Designing an antibody against a Rhodococcus YbaB/EbfC protein

The target is a YbaB/EbfC DNA-binding family protein from Rhodococcus: MDTNQTIPVTATAQNAAGTIRVRATDEGLPIDLRIDPRELRFGAAQLAEAIVALNRRAALEAAILRREQLSAQGVHSDVLDRMGMPTRDDLPDLEHDEGGHGTHPTWMHRPL

The starting antibody Fv, numbered sequentially along each chain, is: VH: QVQLQQWGAGLLKPSETLSLTCGVYGESVSSHSRSWVRQPPGKRLEWIGEINYGGRTAYHPSLKSRVTISLDMSKNQFSLNLTSVTAADTAVYFCARTVTSDVEDEPPWGQGTLVTVSS VL: DIQMTQSPSFVSASVGDRVTITCRASQGVDEALAWYQQKPGKAPKLVIYAIDKLASGVPSRFSGSGSGTEFTLTISSLQPEDFATYYCQHWYSPDSFGQGTKLEIK

Folding the sequences together gives this model.
Amino acid sequence: MDTNQTIPVTATAQNAAGTIRVRATDEGLPIDLRIDPRELRFGAAQLAEAIVALNRRAALEAAILRREQLSAQGVHSDVLDRMGMPTRDDLPDLEHDEGGHGTHPTWMHRPL
Amino acid sequence: QVQLQQWGAGLLKPSETLSLTCGVYGESVSSHSRSWVRQPPGKRLEWIGEINYGGRTAYHPSLKSRVTISLDMSKNQFSLNLTSVTAADTAVYFCARTVTSDVEDEPPWGQGTLVTVSS
Amino acid sequence: DIQMTQSPSFVSASVGDRVTITCRASQGVDEALAWYQQKPGKAPKLVIYAIDKLASGVPSRFSGSGSGTEFTLTISSLQPEDFATYYCQHWYSPDSFGQGTKLEIK
């Protein structure tokens, strides 16, 4: 049976100060980026590194949410493991995530 | 409740170095960016500069050659040094948590320090 | 450097009045715009951030609006504690403050 169009799973990540925020798909596509102008004054290399790190975190969270969605639809964990789907055990230690806060649920972040 | 308390010498002679320290209580000094702002008597507030949570600095161009802002993680403090002061540097100096577009709580400010440079 | 110009420089008003203060930027500042209240001998206190967001603990009679280069702070019904000097600030680059608007009791 063909599936109807599905809404992409997305998640957000932000730095500790809340001045950089990234939303990404479970496949790693950045779909939203918000940068407080204060971040523009500290050099491009630092900002680029922060954006890449936050996009990786957002994408990982989105992929975890996608795995949970597939599991709720009845997909067995062995299939999900073989697909390379991450679990919450794959989340990085937040103590090493410079400038990051935890992720926010996507529906709270982008209603319109 | 987060509080900022500041201290340092308030009376200077021309050519001396202004040195102020701000202690941060109730959060890590590196959890947010930190700024110094001054207000000459009867005049507008003037941003001096800031230091971000990664230790990088940005300074107002008119002060950049004379100003240094530093973090001391072990004491949970940040500081302002302004070299070669003149009477034009007379002002009340404030430390603050830097305002952003995403404010969780009101950014705390220090109580202010009047610095007078004799003419 | 972005210049910030406030108007009026001075307001004389009564308790219960509605007051509007305008801040004009020489260039666009995106959402990097805040309003502060300052009383004599005290540090500034944040009232509005990101153009129109009310800071924590600030009464709802305060509101902000604007876009582009023109922004307003409105106090819908003045209270005795609202008499102070008000400043706008942007942090687009470098930070700059308006010259202030002193709000006094009539």
């Amino acid at each position: 049976m063909d599936t109807n169009q599905t809404i992409p799973v997305t998640a957000t990540a932000q730095n500790a100060a809340g001045t950089i925020r990234v939303r990404a798909t479970d496949e790693g596509l950045p779909i939203d980026l918000r940068i407080d102008p204060r971040e523009l004054r500290f050099g491009a290399a630092q900002l680029a590194e922060a954006i890449v790190a936050l996009n990786r975190r957002a994408a990982l969270e989105a992929a975890i949410l996608r795995r949970e969605q597939l599991s709720a639809q009845g997909v067995h964990s062995d299939v999900l493991d073989r697909m390379g789907m991450p679990t919450r055990d794959d989340l990085p230690d937040l103590e090493h995530d410079e400038g990051g806060h935890g992720t926010h649920p996507t529906w709270m972040h982008r209603p319109l | 409740q987060v509080q900022l308390q500041q201290w340092g010498a308030g009376l200077l002679k021309p050519s001396e170095t202004l040195s102020l320290t701000c202690g941060v209580y109730g959060e890590s000094v590196s959890s947010h960016s930190r700024s110094w702002v001054r207000q000459p008597p009867g005049k507008r507030l003037e941003w001096i500069g800031e230091i971000n949570y990664g230790g990088r600095t940005a300074y107002h161009p008119s002060l950049k050659s004379r100003v240094t802002i530093s973090l001391d993680m072990s004491k949970n403090q940040f500081s302002l040094n302004l070299t070669s002061v003149t009477a034009a540097d007379t002002a009340v100096y404030f430390c603050a948590r830097t305002v952003t577009s995403d404010v969780e709580d009101e950014p705390p400010w220090g109580q202010g320090t009047l610095v007078t440079v004799s003419s | 450097d972005i210049q910030m110009t406030q108007s009026p420089s001075f307001v004389s008003a009564s308790v219960g009045d509605r007051v509007t203060i305008t801040c004009r930027a020489s260039q666009g500042v995106d959402e990097a715009l805040a309003w502060y209240q300052q009383k004599p001998g005290k540090a500034p206190k944040l009232v509005i951030y990101a153009i129109d967001k009310l800071a924590s603990g600030v009464p709802s009679r305060f509101s902000g609006s604007g876009s582009g280069t023109e922004f307003t702070l409105t106090i819908s019904s003045l209270q005795p504690e609202d008499f102070a000097t008000y400043y706008c600030q942007h942090w687009y680059s470098p930070d700059s403050f308006g010259q202030g608007t002193k709000l006094e009791i009539k």

All structures and binding effects here are computed rather than measured, and may be mistaken.

Q: Heavy-chain Thr100 rests against target Thr19, and light-chain Tyr92 against target Pro37. What do proline in place of Thr100 and leucine in place of Tyr92 do?

A: They bring a large predicted loss, with no reliable bound structure. Proline may distort its loop, but the two effects cannot be separated.

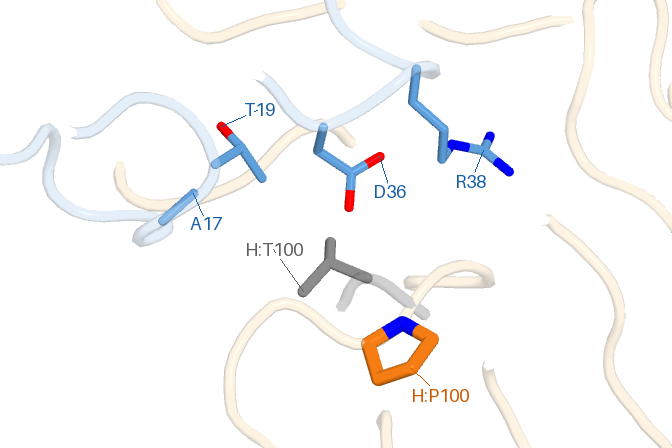
Proline in place of heavy-chain Thr100 near target Thr19, Asp36 and Arg38, with the old side chain gray, the new orange and target residues blue. Here and below, any dashes link polar atoms that lie close in one sampled model; the text goes by what most predictions agree on, which may be fewer bonds.

Q: Heavy-chain Thr57 grazes target Phe42, and heavy-chain Asp102 forms a salt bridge with target Arg21. What about glycine in place of Thr57 and threonine in place of Asp102?

A: Predicted binding hardly changes, so neither is kept. Thr102 hydrogen-bonds to the backbone of target Gly18, perhaps offsetting the lost bridge.

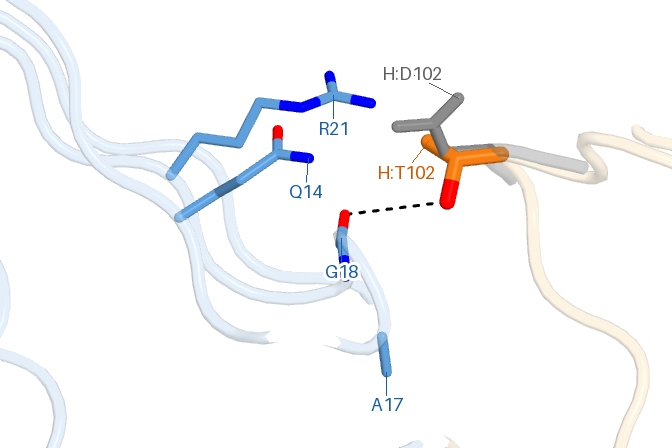
Threonine in place of heavy-chain Asp102, near target Gly18 and Arg21.

Q: Heavy-chain Glu50 forms salt bridges with target Arg38 and Arg41 and touches Phe42. Suppose a candidate has serine in place of Glu50, aspartate in place of heavy-chain Ser31 (skimming target Ala16 and Ala17), glutamine in place of heavy-chain Asp102, and histidine in place of light-chain Ser93 (skimming target Arg41)?

A: It is predicted to bind far more weakly, and its placement is uncertain. Removing two acids that pair with target arginines is a plausible cause.

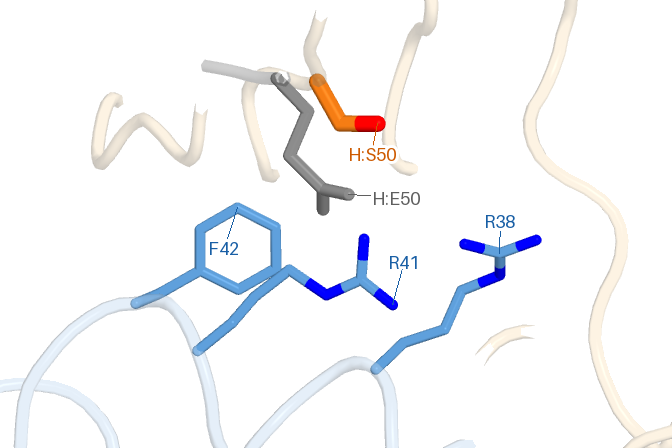
Serine in place of heavy-chain Glu50, with target Arg38, Arg41 and Phe42.

Q: What about just leucine in place of heavy-chain Glu50, the partner of target Arg38 and Arg41?

A: This is expected to hurt badly, and no dependable complex emerges. Leucine offers bulk but no charge, so the arginines probably need an acid here.

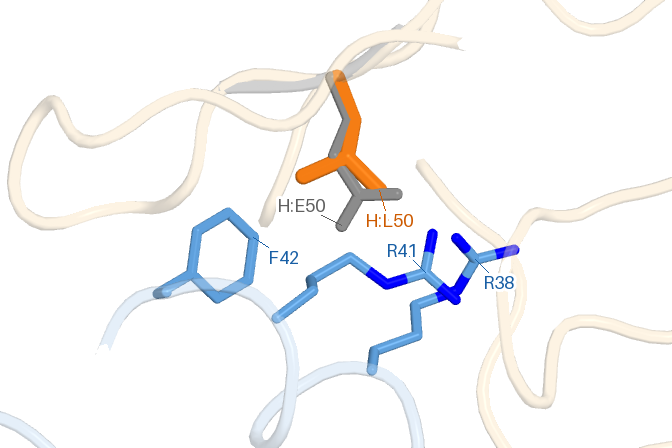
Leucine in place of heavy-chain Glu50, overlaid beside target Arg38, Arg41 and Phe42.

Q: Heavy-chain Tyr53 hydrogen-bonds to target Asn15 and Glu39, heavy-chain Ser101 to target Asp36, and light-chain Asp95 pairs with both arginines. What follows from methionine in place of Tyr53, arginine in place of Ser101, tyrosine in place of Asp95, and histidine in place of light-chain Tyr92, beside target Pro37?

A: A large predicted loss follows, leaving the binding geometry unresolved. Losing another acid facing the arginines may contribute, though no mutation is isolated.

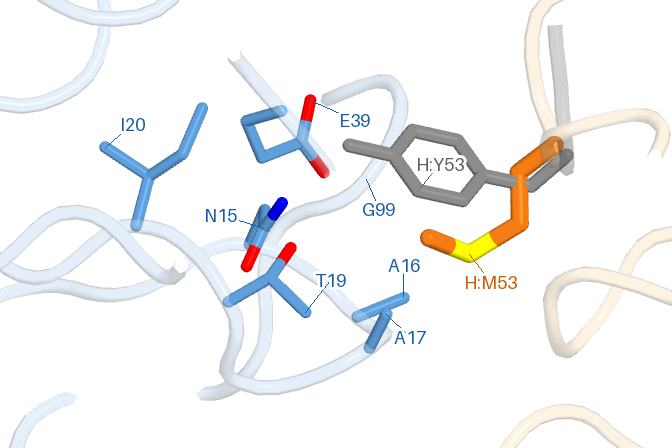
Methionine in place of heavy-chain Tyr53, overlaid near target Asn15, Ala17 and Glu39.

Q: How does a candidate fare with glutamine in place of heavy-chain Glu50, at the target's arginines, and glutamine in place of light-chain Tyr92, at target Pro37?

A: The pair is predicted to impair binding severely, with no trustworthy structure. Glutamine has glutamate's shape without its charge, again suggesting that charge matters.

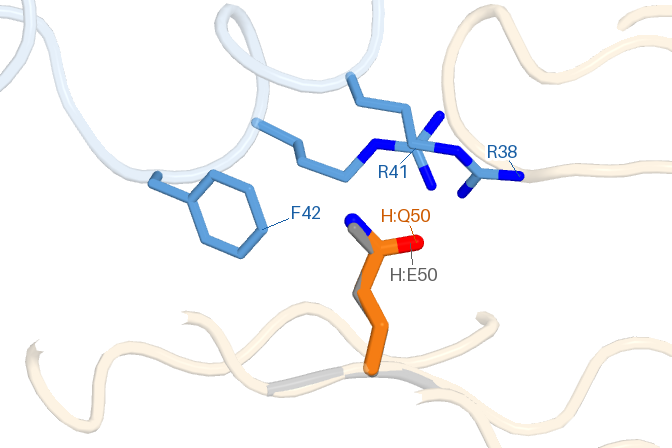
Glutamine in place of heavy-chain Glu50, overlaid beside target Arg38, Arg41 and Phe42.

Q: The backbone of heavy-chain Val99 hydrogen-bonds to target Arg38. What about alanine in place of Val99, with serine in place of heavy-chain Thr57, which brushes target Phe42?

A: The candidate is predicted to bind more weakly. Both contacts persist and heavy-chain Trp47 gains one with target Arg41, so contacts do not explain the loss.

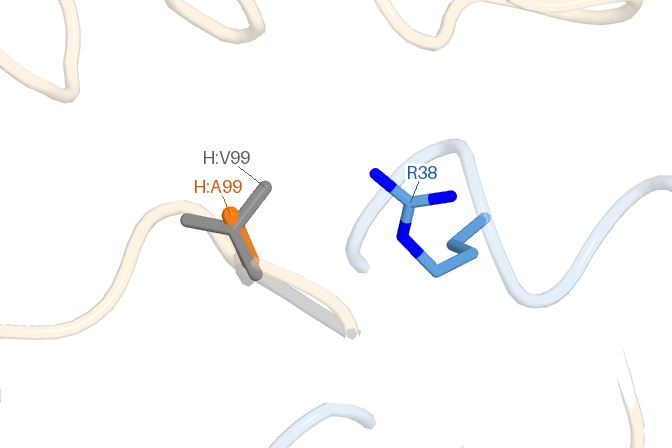
Alanine in place of heavy-chain Val99, beside target Arg38.

Q: What does aspartate in place of heavy-chain Glu50 do, where glutamate meets target Arg38, Arg41 and Phe42?

A: It is predicted to improve binding, giving a new best design so far. Asp50 keeps both salt bridges and lies against Arg41 and Phe42, although heavy-chain Tyr53 loses its hydrogen bonds. The shorter acid may fit the arginines better.

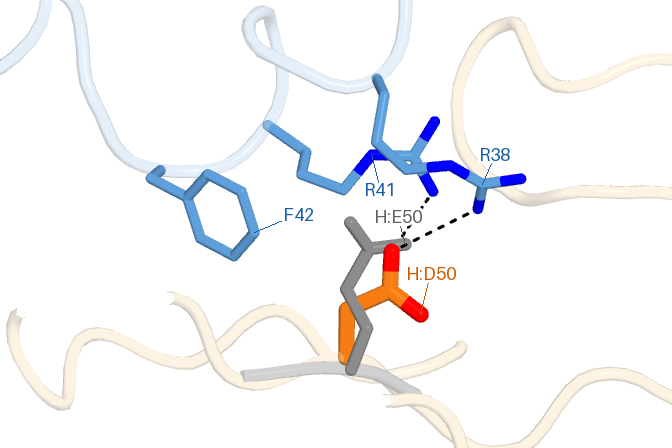
Aspartate in place of heavy-chain Glu50, overlaid with target Arg38, Arg41 and Phe42.

Q: Light-chain Tyr92 leans on target Pro37. What about phenylalanine in place of Tyr92?

A: Predicted binding stays level, and tyrosine remains. Phenylalanine makes the same contact, so the hydroxyl seems unnecessary.

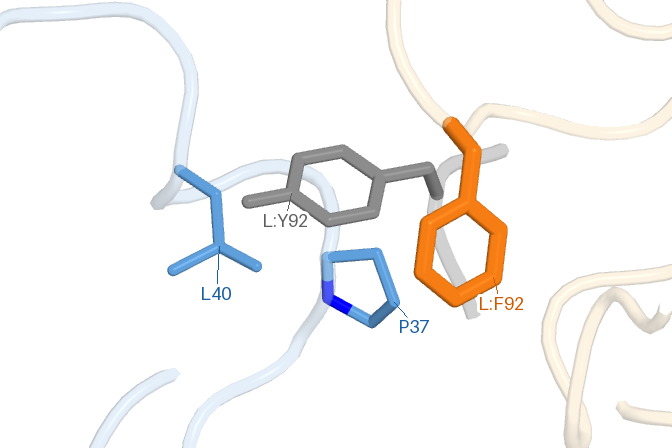
Phenylalanine in place of light-chain Tyr92, near target Pro37 and Leu40.

Q: Light-chain Trp91 hydrogen-bonds to target Asp36, covers Pro37 and Arg38, and bonds through its backbone to Arg41. What happens with phenylalanine in place of Trp91?

A: It is expected to hurt. The Asp36 bond and Pro37 contact disappear, and new heavy-chain contacts with target Arg38 and Glu39 do not compensate. Tryptophan's larger ring and NH donor probably both count.

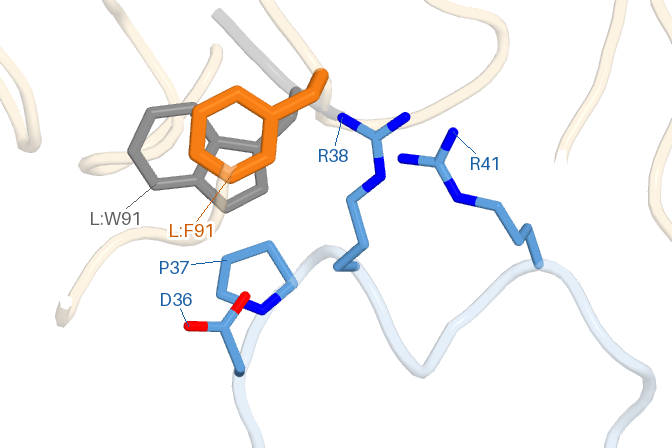
Phenylalanine in place of light-chain Trp91, with target Asp36, Pro37, Arg38 and Arg41.

Q: Heavy-chain Ser33 just reaches target Phe42, and heavy-chain Thr98 sits against target Arg38. What about histidine in place of Ser33 and serine in place of Thr98?

A: This is a predicted gain, and both are carried forward. His33 touches target Thr19, Arg38 and Phe42 and hydrogen-bonds to Glu39, while Ser98 still meets Arg38. Either could be responsible.

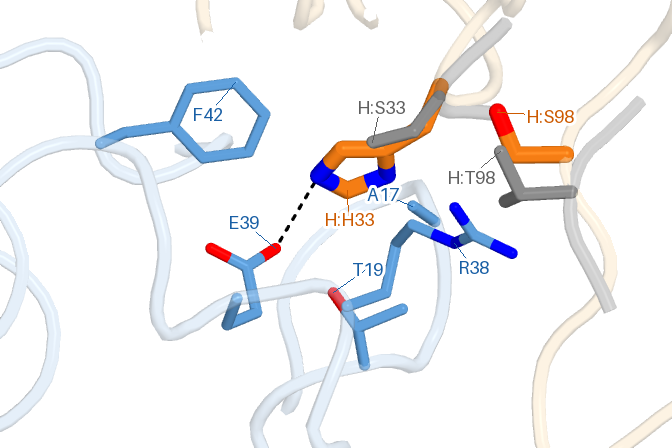
Histidine in place of heavy-chain Ser33 and serine in place of Thr98, near target Thr19, Arg38, Glu39 and Phe42.

Q: With those contacts established, what does serine in place of heavy-chain His33 do?

A: Predicted binding is about the same, and histidine stays. Ser33 only grazes the target, while heavy-chain His32 regains contact with target Ala17. The previous gain may therefore owe more to Ser98, perhaps by leaving room around Arg38.

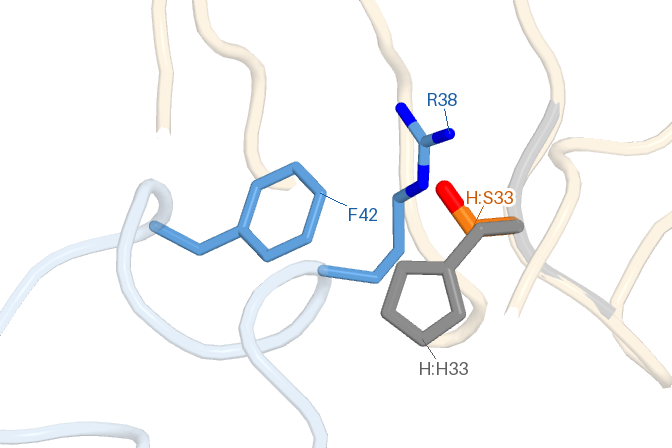
Serine in place of heavy-chain His33, overlaid with target Arg38 and Phe42.

Q: Light-chain Glu31 has no lasting target contact. What about serine in place of Glu31?

A: It makes no clear predicted difference and is dropped. Serine does not engage the target either.

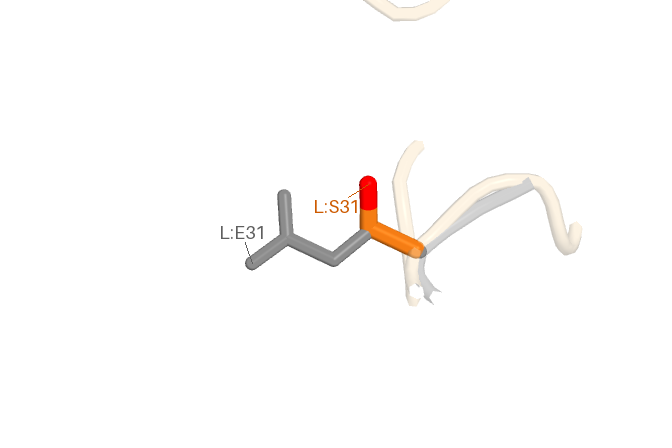
Serine in place of light-chain Glu31, with no target residue near enough to draw.

Q: Heavy-chain Arg56 touches target Phe42 and Gln46 and hydrogen-bonds to the Phe42 backbone. What about lysine in place of Arg56, lysine in place of heavy-chain Ser101 (bonded to target Asp36), glutamine in place of light-chain Tyr92 (against target Pro37), and threonine in place of light-chain Ser93 (against target Arg41)?

A: The prediction barely moves, so none is adopted. Lys56 and Lys101 lose side-chain hydrogen bonds, while Thr93 gains one to Arg41. Gln92 still meets Pro37, suggesting that Gln50 drove the earlier double-glutamine loss.

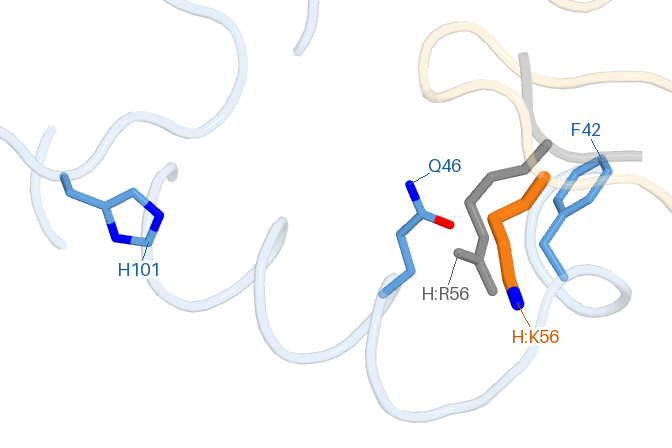
Lysine in place of heavy-chain Arg56, near target Phe42, Gln46 and His101.

Q: Heavy-chain Asn52 and Arg56 flank target Phe42, Ser31 skims target Ala16 and Ala17, and Val99 bonds to target Arg38. What follows from arginine in place of Asn52, tyrosine in place of Arg56, histidine in place of Ser31 and aspartate in place of Val99?

A: The candidate is predicted to bind much more weakly, with no convincing placement. Crowding around Phe42 is one possible reason.

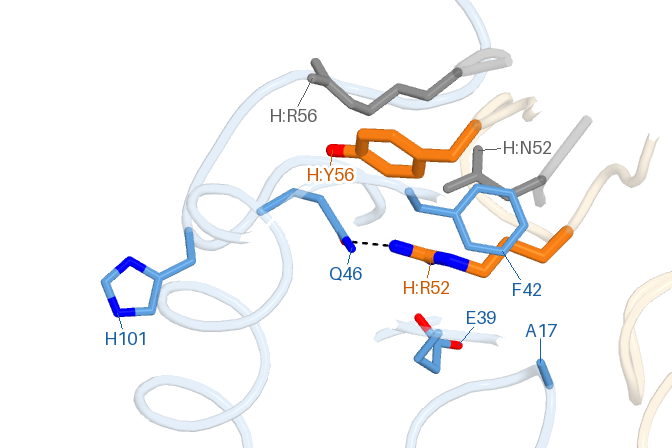
Tyrosine in place of heavy-chain Arg56 and arginine in place of Asn52, near target Glu39, Phe42 and Gln46.

Q: Heavy-chain Ser31 and His32 lightly touch target Ala17, Tyr53 now only brushes target Asn15, Glu39 and Glu98, and Arg56 meets target Phe42 and Gln46. What about threonine in place of Ser31, phenylalanine in place of His32, histidine in place of Tyr53 and isoleucine in place of Arg56?

A: Together they are expected to help, and all are kept. Thr31 contacts target Ala16 and forms a backbone-to-backbone hydrogen bond with Ala17. Phe32 settles against Ala17, Ile56 against Phe42 and Gln46, and His53 grazes Glu98. Better nonpolar packing may outweigh losses such as the salt bridge to target Arg21, though the credit is shared.

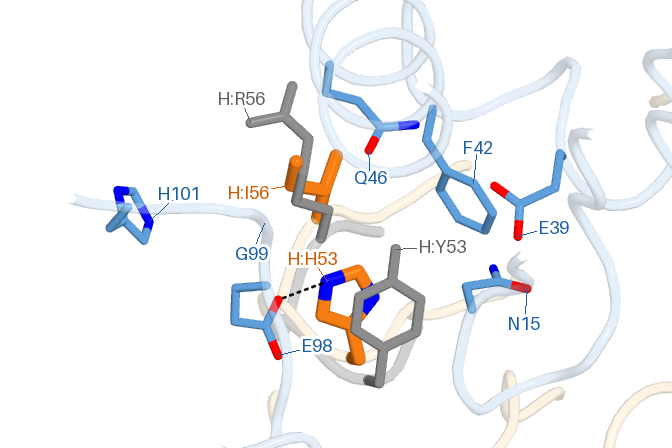
Histidine in place of heavy-chain Tyr53 and isoleucine in place of Arg56, near target Glu39, Phe42, Gln46 and Glu98.

Q: Heavy-chain Asp50 pairs with target Arg38 and Arg41. In this changed setting, what does glutamate in place of Asp50 do?

A: It is predicted to impair binding, so aspartate stays. Both salt bridges survive, but heavy-chain Thr100 loses its packing with target Arg38, and light-chain Trp91 with target Pro37. The longer side chain may nudge this patch out of alignment.

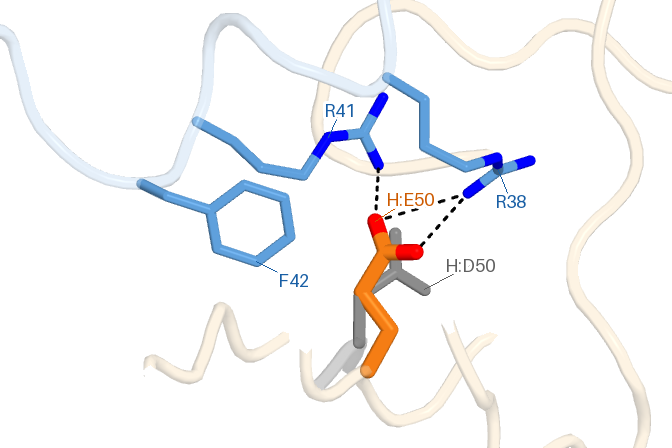
Glutamate in place of heavy-chain Asp50, with target Arg38, Arg41 and Phe42.

The best design overall carries heavy-chain Thr31, Phe32, His33, Asp50, His53, Ile56 and Ser98. Its interface is confidently modelled, and it is predicted to bind far more tightly than the start: VH: QVQLQQWGAGLLKPSETLSLTCGVYGESVSTFHRSWVRQPPGKRLEWIGDINHGGITAYHPSLKSRVTISLDMSKNQFSLNLTSVTAADTAVYFCARSVTSDVEDEPPWGQGTLVTVSS VL: DIQMTQSPSFVSASVGDRVTITCRASQGVDEALAWYQQKPGKAPKLVIYAIDKLASGVPSRFSGSGSGTEFTLTISSLQPEDFATYYCQHWYSPDSFGQGTKLEIK

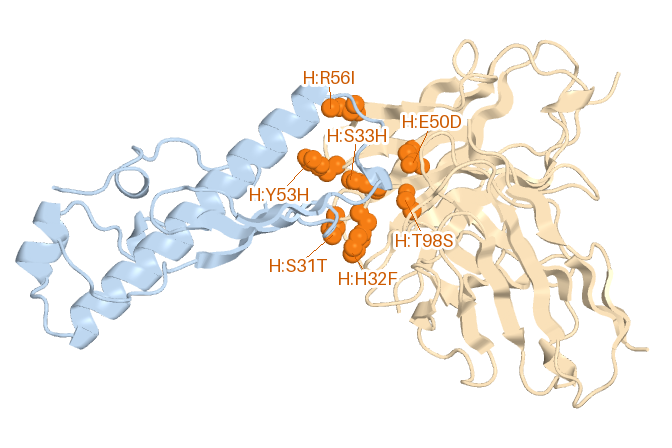
The final complex, with the target pale blue, the antibody pale orange and changed side chains as orange spheres.

The predictions favor a binder centered on the target's Asp36 to Phe42 stretch. Target Arg38 and Arg41 call for negative charge, best supplied by aspartate at heavy-chain position 50, alongside light-chain Asp95. Tryptophan suits light-chain position 91, bonding to target Asp36 while covering Pro37 and Arg38. Heavy-chain positions 99 and 101 add backbone hydrogen bonds, and a small serine appears to suit position 98.

At the edges, the favored design sets heavy-chain Thr31 and Phe32 against target Ala16 and Ala17, and Ile56 against target Phe42, though these are only tested together. The predictions argue against removing the charge at heavy-chain position 50, lengthening that side chain, or swapping light-chain Trp91 for a smaller ring. Proline at heavy-chain position 100 and bulky groups near target Phe42 also warrant caution, on evidence from combined mutations only.